Interviewer: The target is a bacterial CSD domain-containing protein: MASGTIKTKTEKGFGFITVPGSADVFFHNSACNGQYDNMNVGDTVTFDIVKGDKGPKAENVVAG

The starting antibody Fv, with heavy (HC) and light (LC) chains each numbered sequentially, is: VH: QVQLVQSGAEVKKPGSSVKVSCKASGGSLDNSIIGWVRQAPGQGLEWVGSVMPLAGLTNYARKFQGRVTITADKSSNIAYMELTSLRFEDTAVYYCARRPFVLDDDPGDLYFFAADVWGQGTTVTVSS VL: QSALTQPPSASGSPGQSVTISCTGTYNDGGGFDELSWYQQHAGKVPKLMIFEVNKRPSGVPDRFSGSKSGNTASLTVSGLQAEDEADYYCSSPLSYYSPIVFGGGTKLTVL

Co-folded model of the target and the binder:
Amino acid sequence: MASGTIKTKTEKGFGFITVPGSADVFFHNSACNGQYDNMNVGDTVTFDIVKGDKGPKAENVVAG
Amino acid sequence: QVQLVQSGAEVKKPGSSVKVSCKASGGSLDNSIIGWVRQAPGQGLEWVGSVMPLAGLTNYARKFQGRVTITADKSSNIAYMELTSLRFEDTAVYYCARRPFVLDDDPGDLYFFAADVWGQGTTVTVSS
Amino acid sequence: QSALTQPPSASGSPGQSVTISCTGTYNDGGGFDELSWYQQHAGKVPKLMIFEVNKRPSGVPDRFSGSKSGNTASLTVSGLQAEDEADYYCSSPLSYYSPIVFGGGTKLTVL
Repeated sequence: MASGTIKTKTEKGFGFITVPGSADVFFHNSACNGQYDNMNVGDTVTFDIVKGDKGPKAENVVAG
Repeated sequence: QVQLVQSGAEVKKPGSSVKVSCKASGGSLDNSIIGWVRQAPGQGLEWVGSVMPLAGLTNYARKFQGRVTITADKSSNIAYMELTSLRFEDTAVYYCARRPFVLDDDPGDLYFFAADVWGQGTTVTVSS
Repeated sequence: QSALTQPPSASGSPGQSVTISCTGTYNDGGGFDELSWYQQHAGKVPKLMIFEVNKRPSGVPDRFSGSKSGNTASLTVSGLQAEDEADYYCSSPLSYYSPIVFGGGTKLTVL
């Protein structure tokens, strides 16, 4: 369980989370349990870091 | 056939700023990262920073943090690099370079590629 | 932050093979699987020669090849020709989504 802030989002359904002291973490809309469109840049989120095909990515992304 | 065309050479005084443009033609920046790489006379390539226009995502080399701003205008297909508080050691050729990316929606992965297209370079000379 | 180390120079005679090394740290789970090589002739813009360690873009001759072993990537230029005389840079992201770094460059001389 990690925590960070939504740094960017795109209309193509992905974005990046900034994590203090670490590299930014990629997340896809499918990791947000249907809430991607309700999330905003600057929101604090919690998530799990998992191994994706091209490196770590976020899963179970939840605002708040 | 994406091509990158940069703005013309600049001569600047120390303490001033420069803004270099990089216009894409023959394609869109929607699936691209635009990186800025400089090369001082007789020196190697040095990464300055980048922008992903689609996301507004920027990254800057630590050396330039606080002095560089990289932006993009998706509608015009132009990326910009602005460097402030210019010093003599900022004299260099500044290149923009495009890295394509692909989103795979299943299982939701982002693939980045190496810089396959380079602009012609913009010479910035800082002299008093 | 990781540094990429290249020898400052390399040389070979026409028809020989030359290998240029690029050594870095593999400490963030990214980097070396995404390593690329760029060629730069004097006064020209860099050109991508190898990406993803060992893949060639269209138009790059197959006498240019790449490999890696551990934390060292290699560019091999076989059948050396006069036009191969150039500077060669390796480059890698620090992690998959983060800033890239360049090696210091290797000047290849064809004797």

Designer: The structures, and every verdict on whether binding rises, falls or holds, are computed rather than measured.

Interviewer: The first candidate combines HC M52W, L54S and G108Y with LC S95I. HC M52 rests on the target's F14 and F16, HC L54 meets target T10, K12 and F14, HC G108 hydrogen-bonds through its backbone to target K57, and LC S95 grazes target A23. Tighter or looser?

Designer: Far looser, in prediction. HC W52 keeps both rings and HC Y108 reaches target H28 and S30, but HC S54 loses target F14 and HC D105 loses its hydrogen bond to target H28. Shrinking one side chain while enlarging others may spoil the fit.

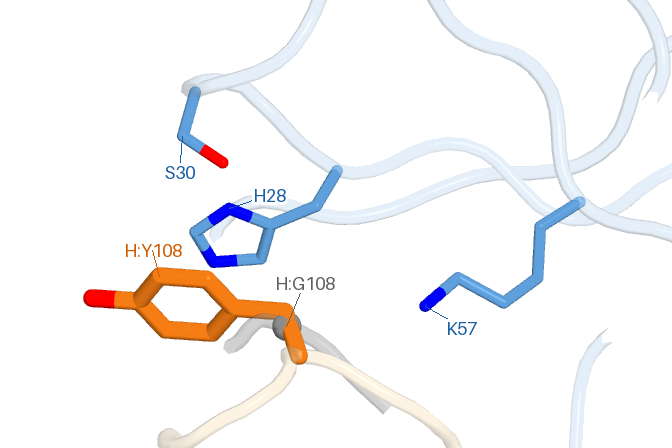
HC G108Y beside target H28, S30 and K57, with the old side chain gray, the new orange and target residues blue. Throughout, dashed lines are the polar contacts of just the one model drawn; the text counts only contacts that most of the models share.

Interviewer: Back on the starting design, any benefit from HC L54D with D109E? In CDR-H3, D109 forms a salt bridge with target K57 and a hydrogen bond to target D53's backbone.

Designer: No predicted benefit, no harm. HC D54 trades target T10 and F14 for a salt bridge to K12, plausibly an even exchange. The longer HC E109 keeps its bonds and reaches target G52, still near D53's like charge.

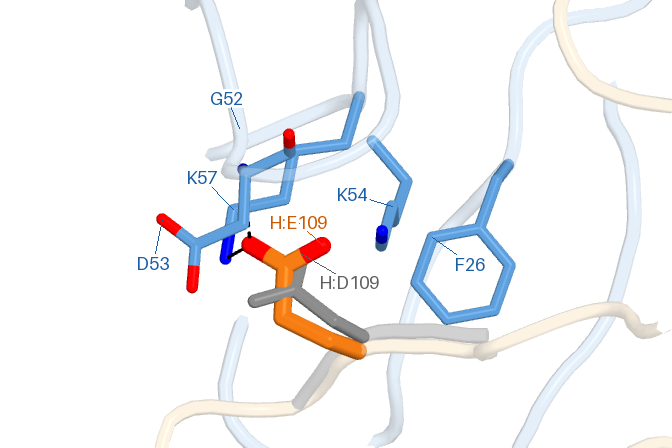
HC D109E with target G52, D53, K54 and K57.

Interviewer: How do HC F101Y and Y111H alter the interaction? F101 touches target F14; Y111 lies against target D53 and K54, hydrogen-bonding to D53.

Designer: The modelled interaction is diminished. HC Y101 still meets target F14, but HC H111 keeps only target K54, and the HC D105 bond to target H28 goes. Those lost hydrogen bonds may explain it.

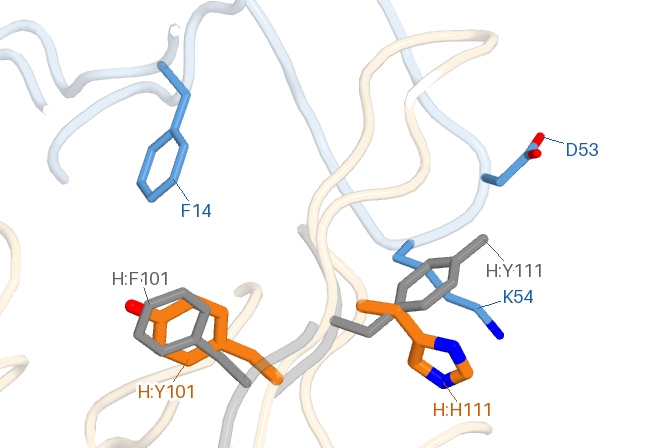
HC Y111H and F101Y with target F14, D53 and K54.

Interviewer: Next are HC G56R, HC D109E and LC E34F. HC G56 skims target T8, and LC E34 forms a salt bridge with target K54. Tighter or looser than the running best?

Designer: Neither; predicted affinity roughly matches. HC R56 adds little, HC E109 gains a bond to target K54's backbone, and HC Y111 leaves target D53. LC F34 lies against target K54, whose long hydrocarbon stem can suit a ring, perhaps offsetting the lost bridge.

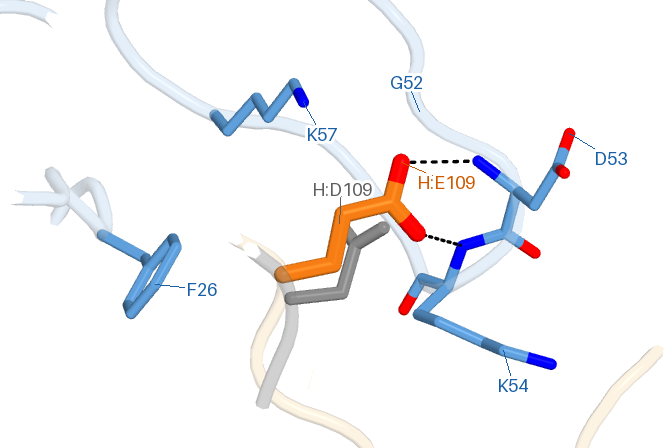
HC D109E near target G52, D53, K54 and K57.

Interviewer: Any benefit from HC L54F, F101L and L110N with LC S95T? HC L110 sits against the target's aromatic patch of F14, F16 and F26.

Designer: None. They are a large predicted liability, and the complex is too uncertain to read contacts from. A polar asparagine facing those rings is a reasonable suspect, but the other edits could contribute.

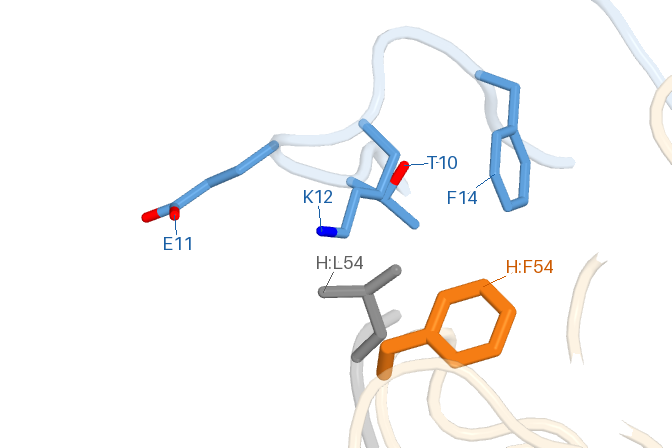
HC L54F with target T10, E11, K12 and F14.

Interviewer: What about HC T58P, HC Y111S and LC G31F? HC T58 brushes target K7, HC Y111 holds target D53 and K54, and LC G31 has no lasting contact.

Designer: The computed interaction weakens. Neither HC P58 nor LC F31 engages the target, and HC S111 retains only target K54. Serine is probably too short to replace tyrosine, though proline could also disturb CDR-H2, where HC L57 loses target T8.

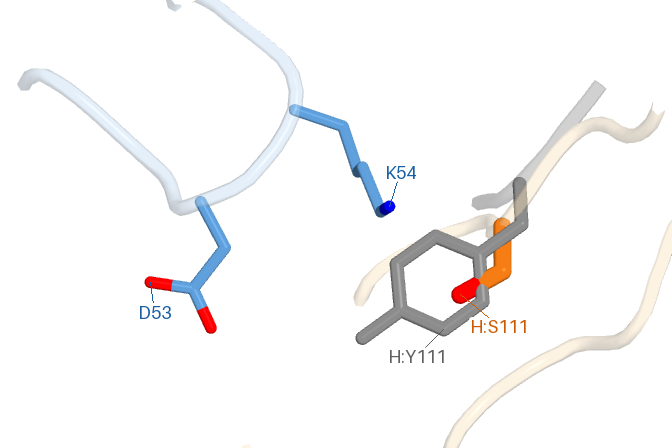
HC Y111S with target D53 and K54.

Interviewer: Suppose HC L54D and D109E return with HC F101Y, at the position touching target F14. Tighter or looser?

Designer: Neither, by prediction. The bridges to target K12 and K57 form as before, and HC Y101 stays on target F14. Since the pair alone is also neutral, the added hydroxyl appears tolerated here.

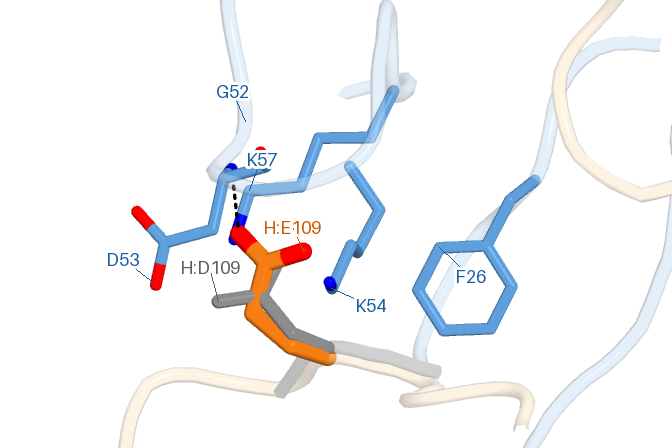
HC D109E among target F26, G52, D53 and K57.

Interviewer: Any benefit from HC N31S and L110F? N31 only just reaches target K12, while L110 spans the aromatic patch.

Designer: None; a liability is predicted. HC S31 loses touch, and HC F110 keeps target F16 and F26 but misses F14, as HC F101 now does too. A rigid ring may displace its neighbours where leucine fits.

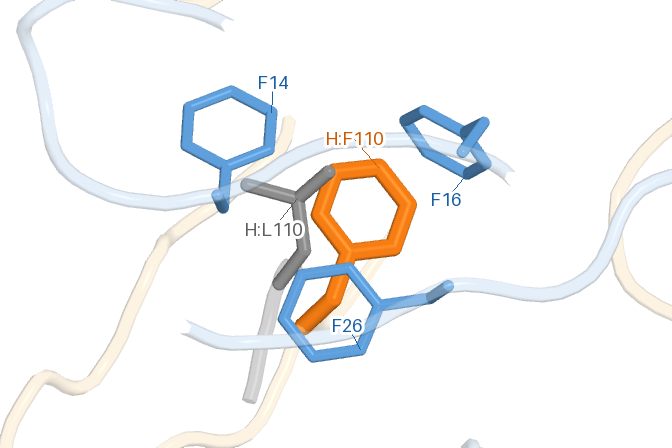
HC L110F with target F14, F16 and F26.

Interviewer: Now HC L110F comes with HC Y111F, HC F112M and LC E34D. HC F112 grazes target F16; HC Y111 bonds to target D53, and LC E34 to target K54. What happens?

Designer: Predicted binding is diminished. HC F110 covers the whole patch this time, and HC M112 makes no stable contact. HC F111 lacks the hydroxyl for target D53, and the shorter LC D34 hardly reaches target K54, though LC E52 picks up that bridge. The polar losses may matter, so HC F110 can't be blamed alone.

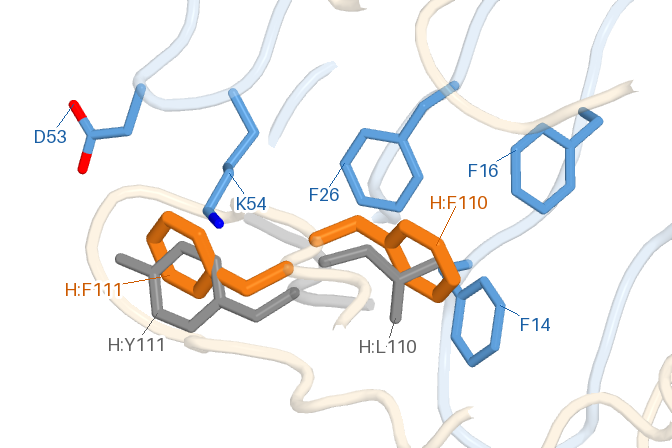
HC L110F and Y111F with target F14, F16, F26, D53 and K54.

Interviewer: Take HC G56L and D109M. G56 is at the fringe near target T8, and D109 bridges to target K57. Tighter or looser?

Designer: Neither; expected affinity is about level. HC L56 stays clear of the target. HC M109 gives up the bridge but nestles against target F26, K54, G55 and K57. Nonpolar contact, plus relief from target D53's like charge, probably compensates.

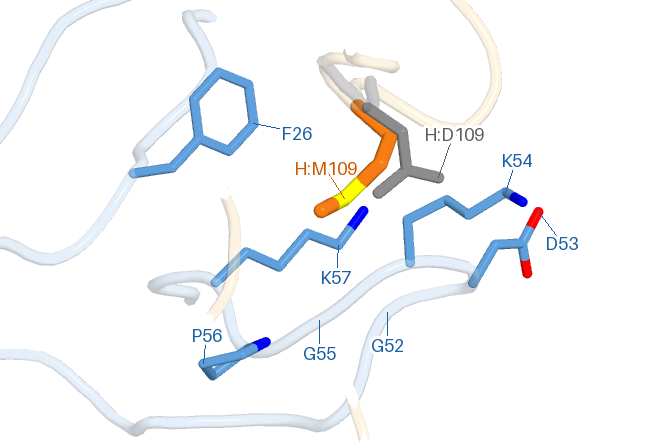
HC D109M with target F26, K54, G55 and K57.

Interviewer: Any benefit from HC D109E and Y111H with LC Y96F? In CDR-L3, Y96 rests against target K54 and G55.

Designer: No predicted gain or harm. LC F96 extends to target F16, F26 and P56, nonpolar surfaces that suit it. That may balance HC H111 leaving target D53 and HC G108 losing its bond to target K57.

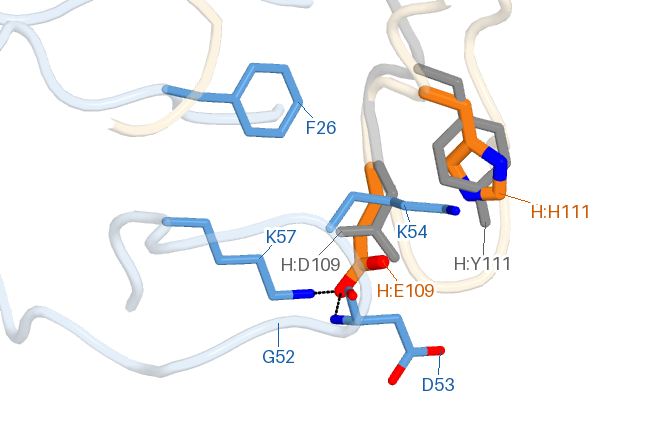
HC D109E and Y111H with target G52, D53, K54 and K57.

Interviewer: How do HC L110E and LC S95A affect things? The leucine covers the aromatic patch; the serine just skirts target A23.

Designer: The modelled interaction is greatly diminished, with no reliable arrangement of the complex. Burying a charge against phenylalanines is costly, so I suspect the glutamate, echoing the candidate with asparagine there.

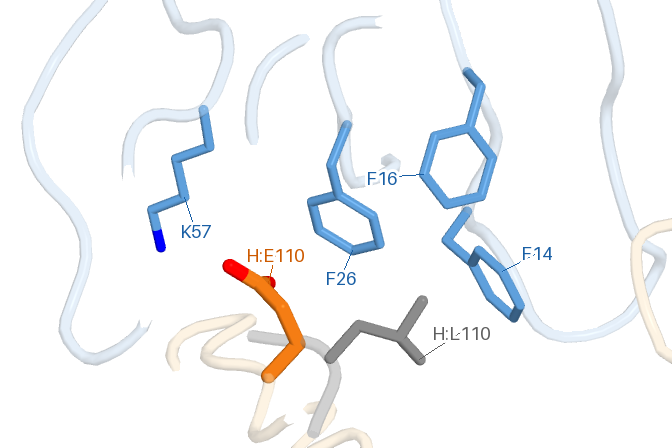
HC L110E with target F14, F16, F26 and K57.

Interviewer: Consider HC L54V, L57I, N59D and L103Y. L54 and L103 both meet target K12 and F14, L57 meets target K7, T8 and F16, and N59 brushes target K7 and D24. Tighter or looser?

Designer: Much looser, as predicted. HC I57 keeps its partners, HC D59 has none, and HC Y103 hydrogen-bonds to target H28 and K12's backbone. But HC V54 and F101 lose target F14, and HC P107 and G108 lose their backbone bonds to target K57. The bulkier tyrosine may shift CDR-H3, though it isn't isolated.

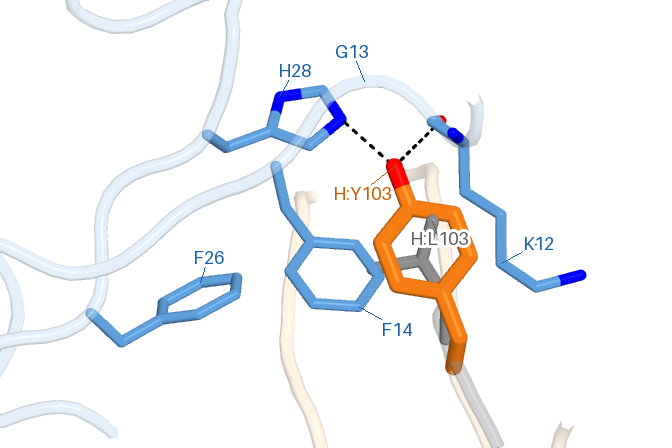
HC L103Y with target K12, F14 and H28.

Interviewer: Any benefit from HC L54D, P107A, D109E and Y111H? The newcomer is the edit at P107, whose backbone bonds to target K57.

Designer: Yes, a predicted benefit, and this becomes the running best. HC A107 keeps that bond, HC D54 and E109 bridge to target K12 and K57, and HC H111 touches target K54. HC G108's bond and LC E34's bridge disappear. Removing proline might let the loop settle, but the contacts don't explain the gain, and the other edits could share in it.

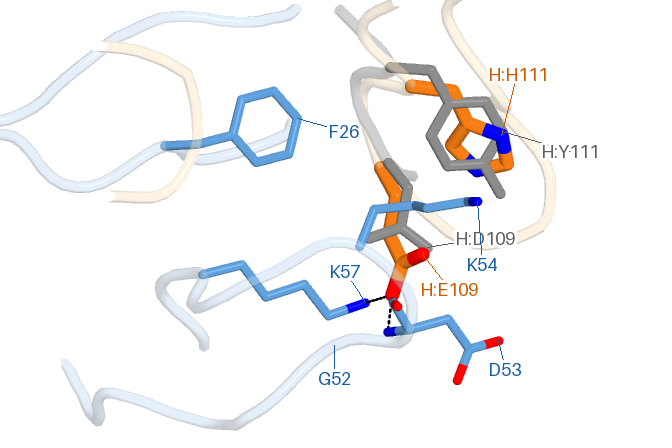
HC D109E and Y111H beside target G52, D53, K54 and K57.

Interviewer: On that new background, what do HC L29F, HC F112I and LC P99N do? Only HC F112 touches the target, faintly, at F16.

Designer: The computed interaction is enhanced, and all three carry forward. None makes a lasting contact, yet HC L103 gains target F26 and H28, and LC Y97 gains F26. HC L110 loses target F14, and LC Y96 loses F26. The effect is presumably indirect, through loop shape.

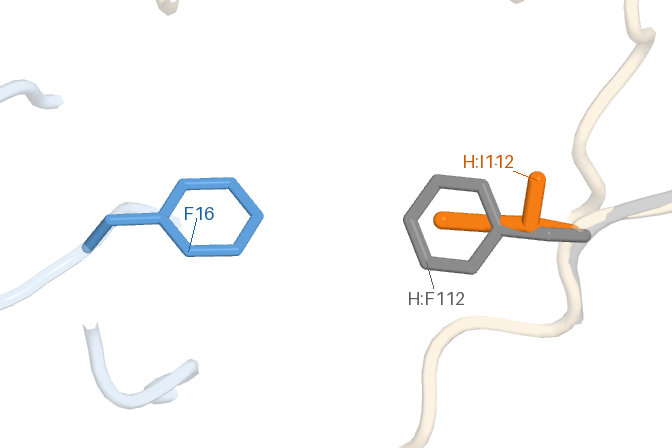
HC F112I with target F16.

Interviewer: Then LC G31L and E34F, where neither old residue now holds the target. Tighter or looser than the running best?

Designer: Tighter, in prediction, so both stay. LC L31 remains away from the target, while LC F34 lies against target K54. LC Y97 gains a bond to target G55's backbone, and HC L110 recovers target F14. Unlike earlier, LC E34 has no bridge to sacrifice, which may let the ring pay off, though LC L31 could help indirectly.

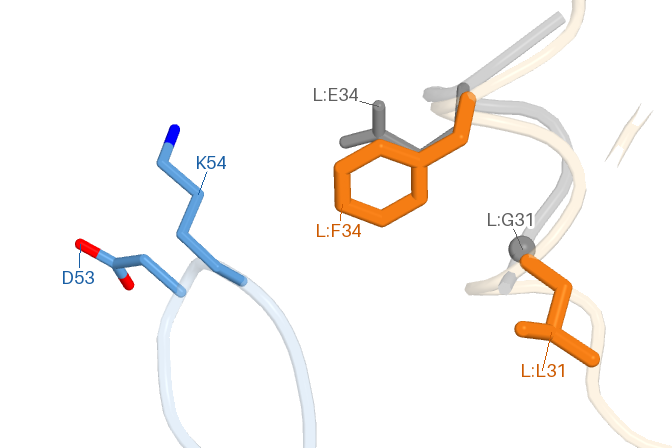
LC E34F and G31L with target D53 and K54.

Interviewer: Which design is best overall?

Designer: That last candidate, predicted to bind far better than the start, with a confidently modelled interface. It carries HC L29F, L54D, P107A, D109E, Y111H and F112I, plus LC G31L, E34F and P99N: VH: QVQLVQSGAEVKKPGSSVKVSCKASGGSFDNSIIGWVRQAPGQGLEWVGSVMPDAGLTNYARKFQGRVTITADKSSNIAYMELTSLRFEDTAVYYCARRPFVLDDDAGELHIFAADVWGQGTTVTVSS VL: QSALTQPPSASGSPGQSVTISCTGTYNDGGLFDFLSWYQQHAGKVPKLMIFEVNKRPSGVPDRFSGSKSGNTASLTVSGLQAEDEADYYCSSPLSYYSNIVFGGGTKLTVL

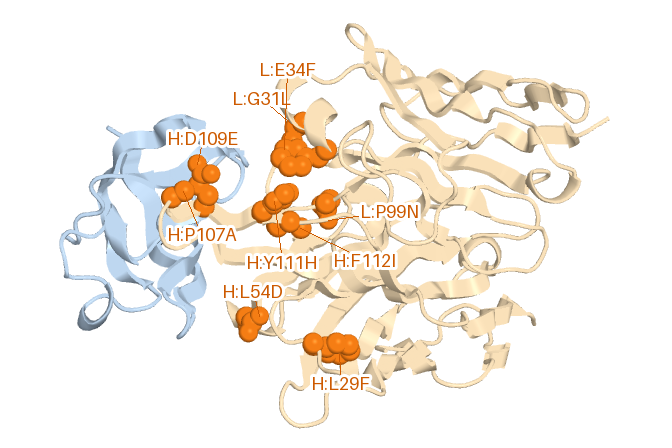
The final complex, target pale blue and binder pale orange, with side chains that differ from the start as orange spheres.

Interviewer: So what does this target want from a binder?

Designer: The predictions favor nonpolar cover for the target's F14, F16 and F26, supplied by HC M52, L57, F101, L103 and L110 and LC Y97. Around that patch, they favor acids at HC 54 and 109 facing target K12 and K57, though those edits alone are neutral and methionine is tolerated at 109. Rings at HC 111, LC 34 and LC 96 suit target K54. The hydrogen bonds from HC D105 to target H28 and from HC 107's backbone to target K57 look worth keeping.

Above all, they disfavor polar or charged residues at HC 110. Phenylalanine there, serine at HC 111 and tyrosine at HC 103 also appear only in weaker candidates. Because edits come in groups, these preferences are inferences, and an edit that looks neutral in one setting can belong to an improvement in another.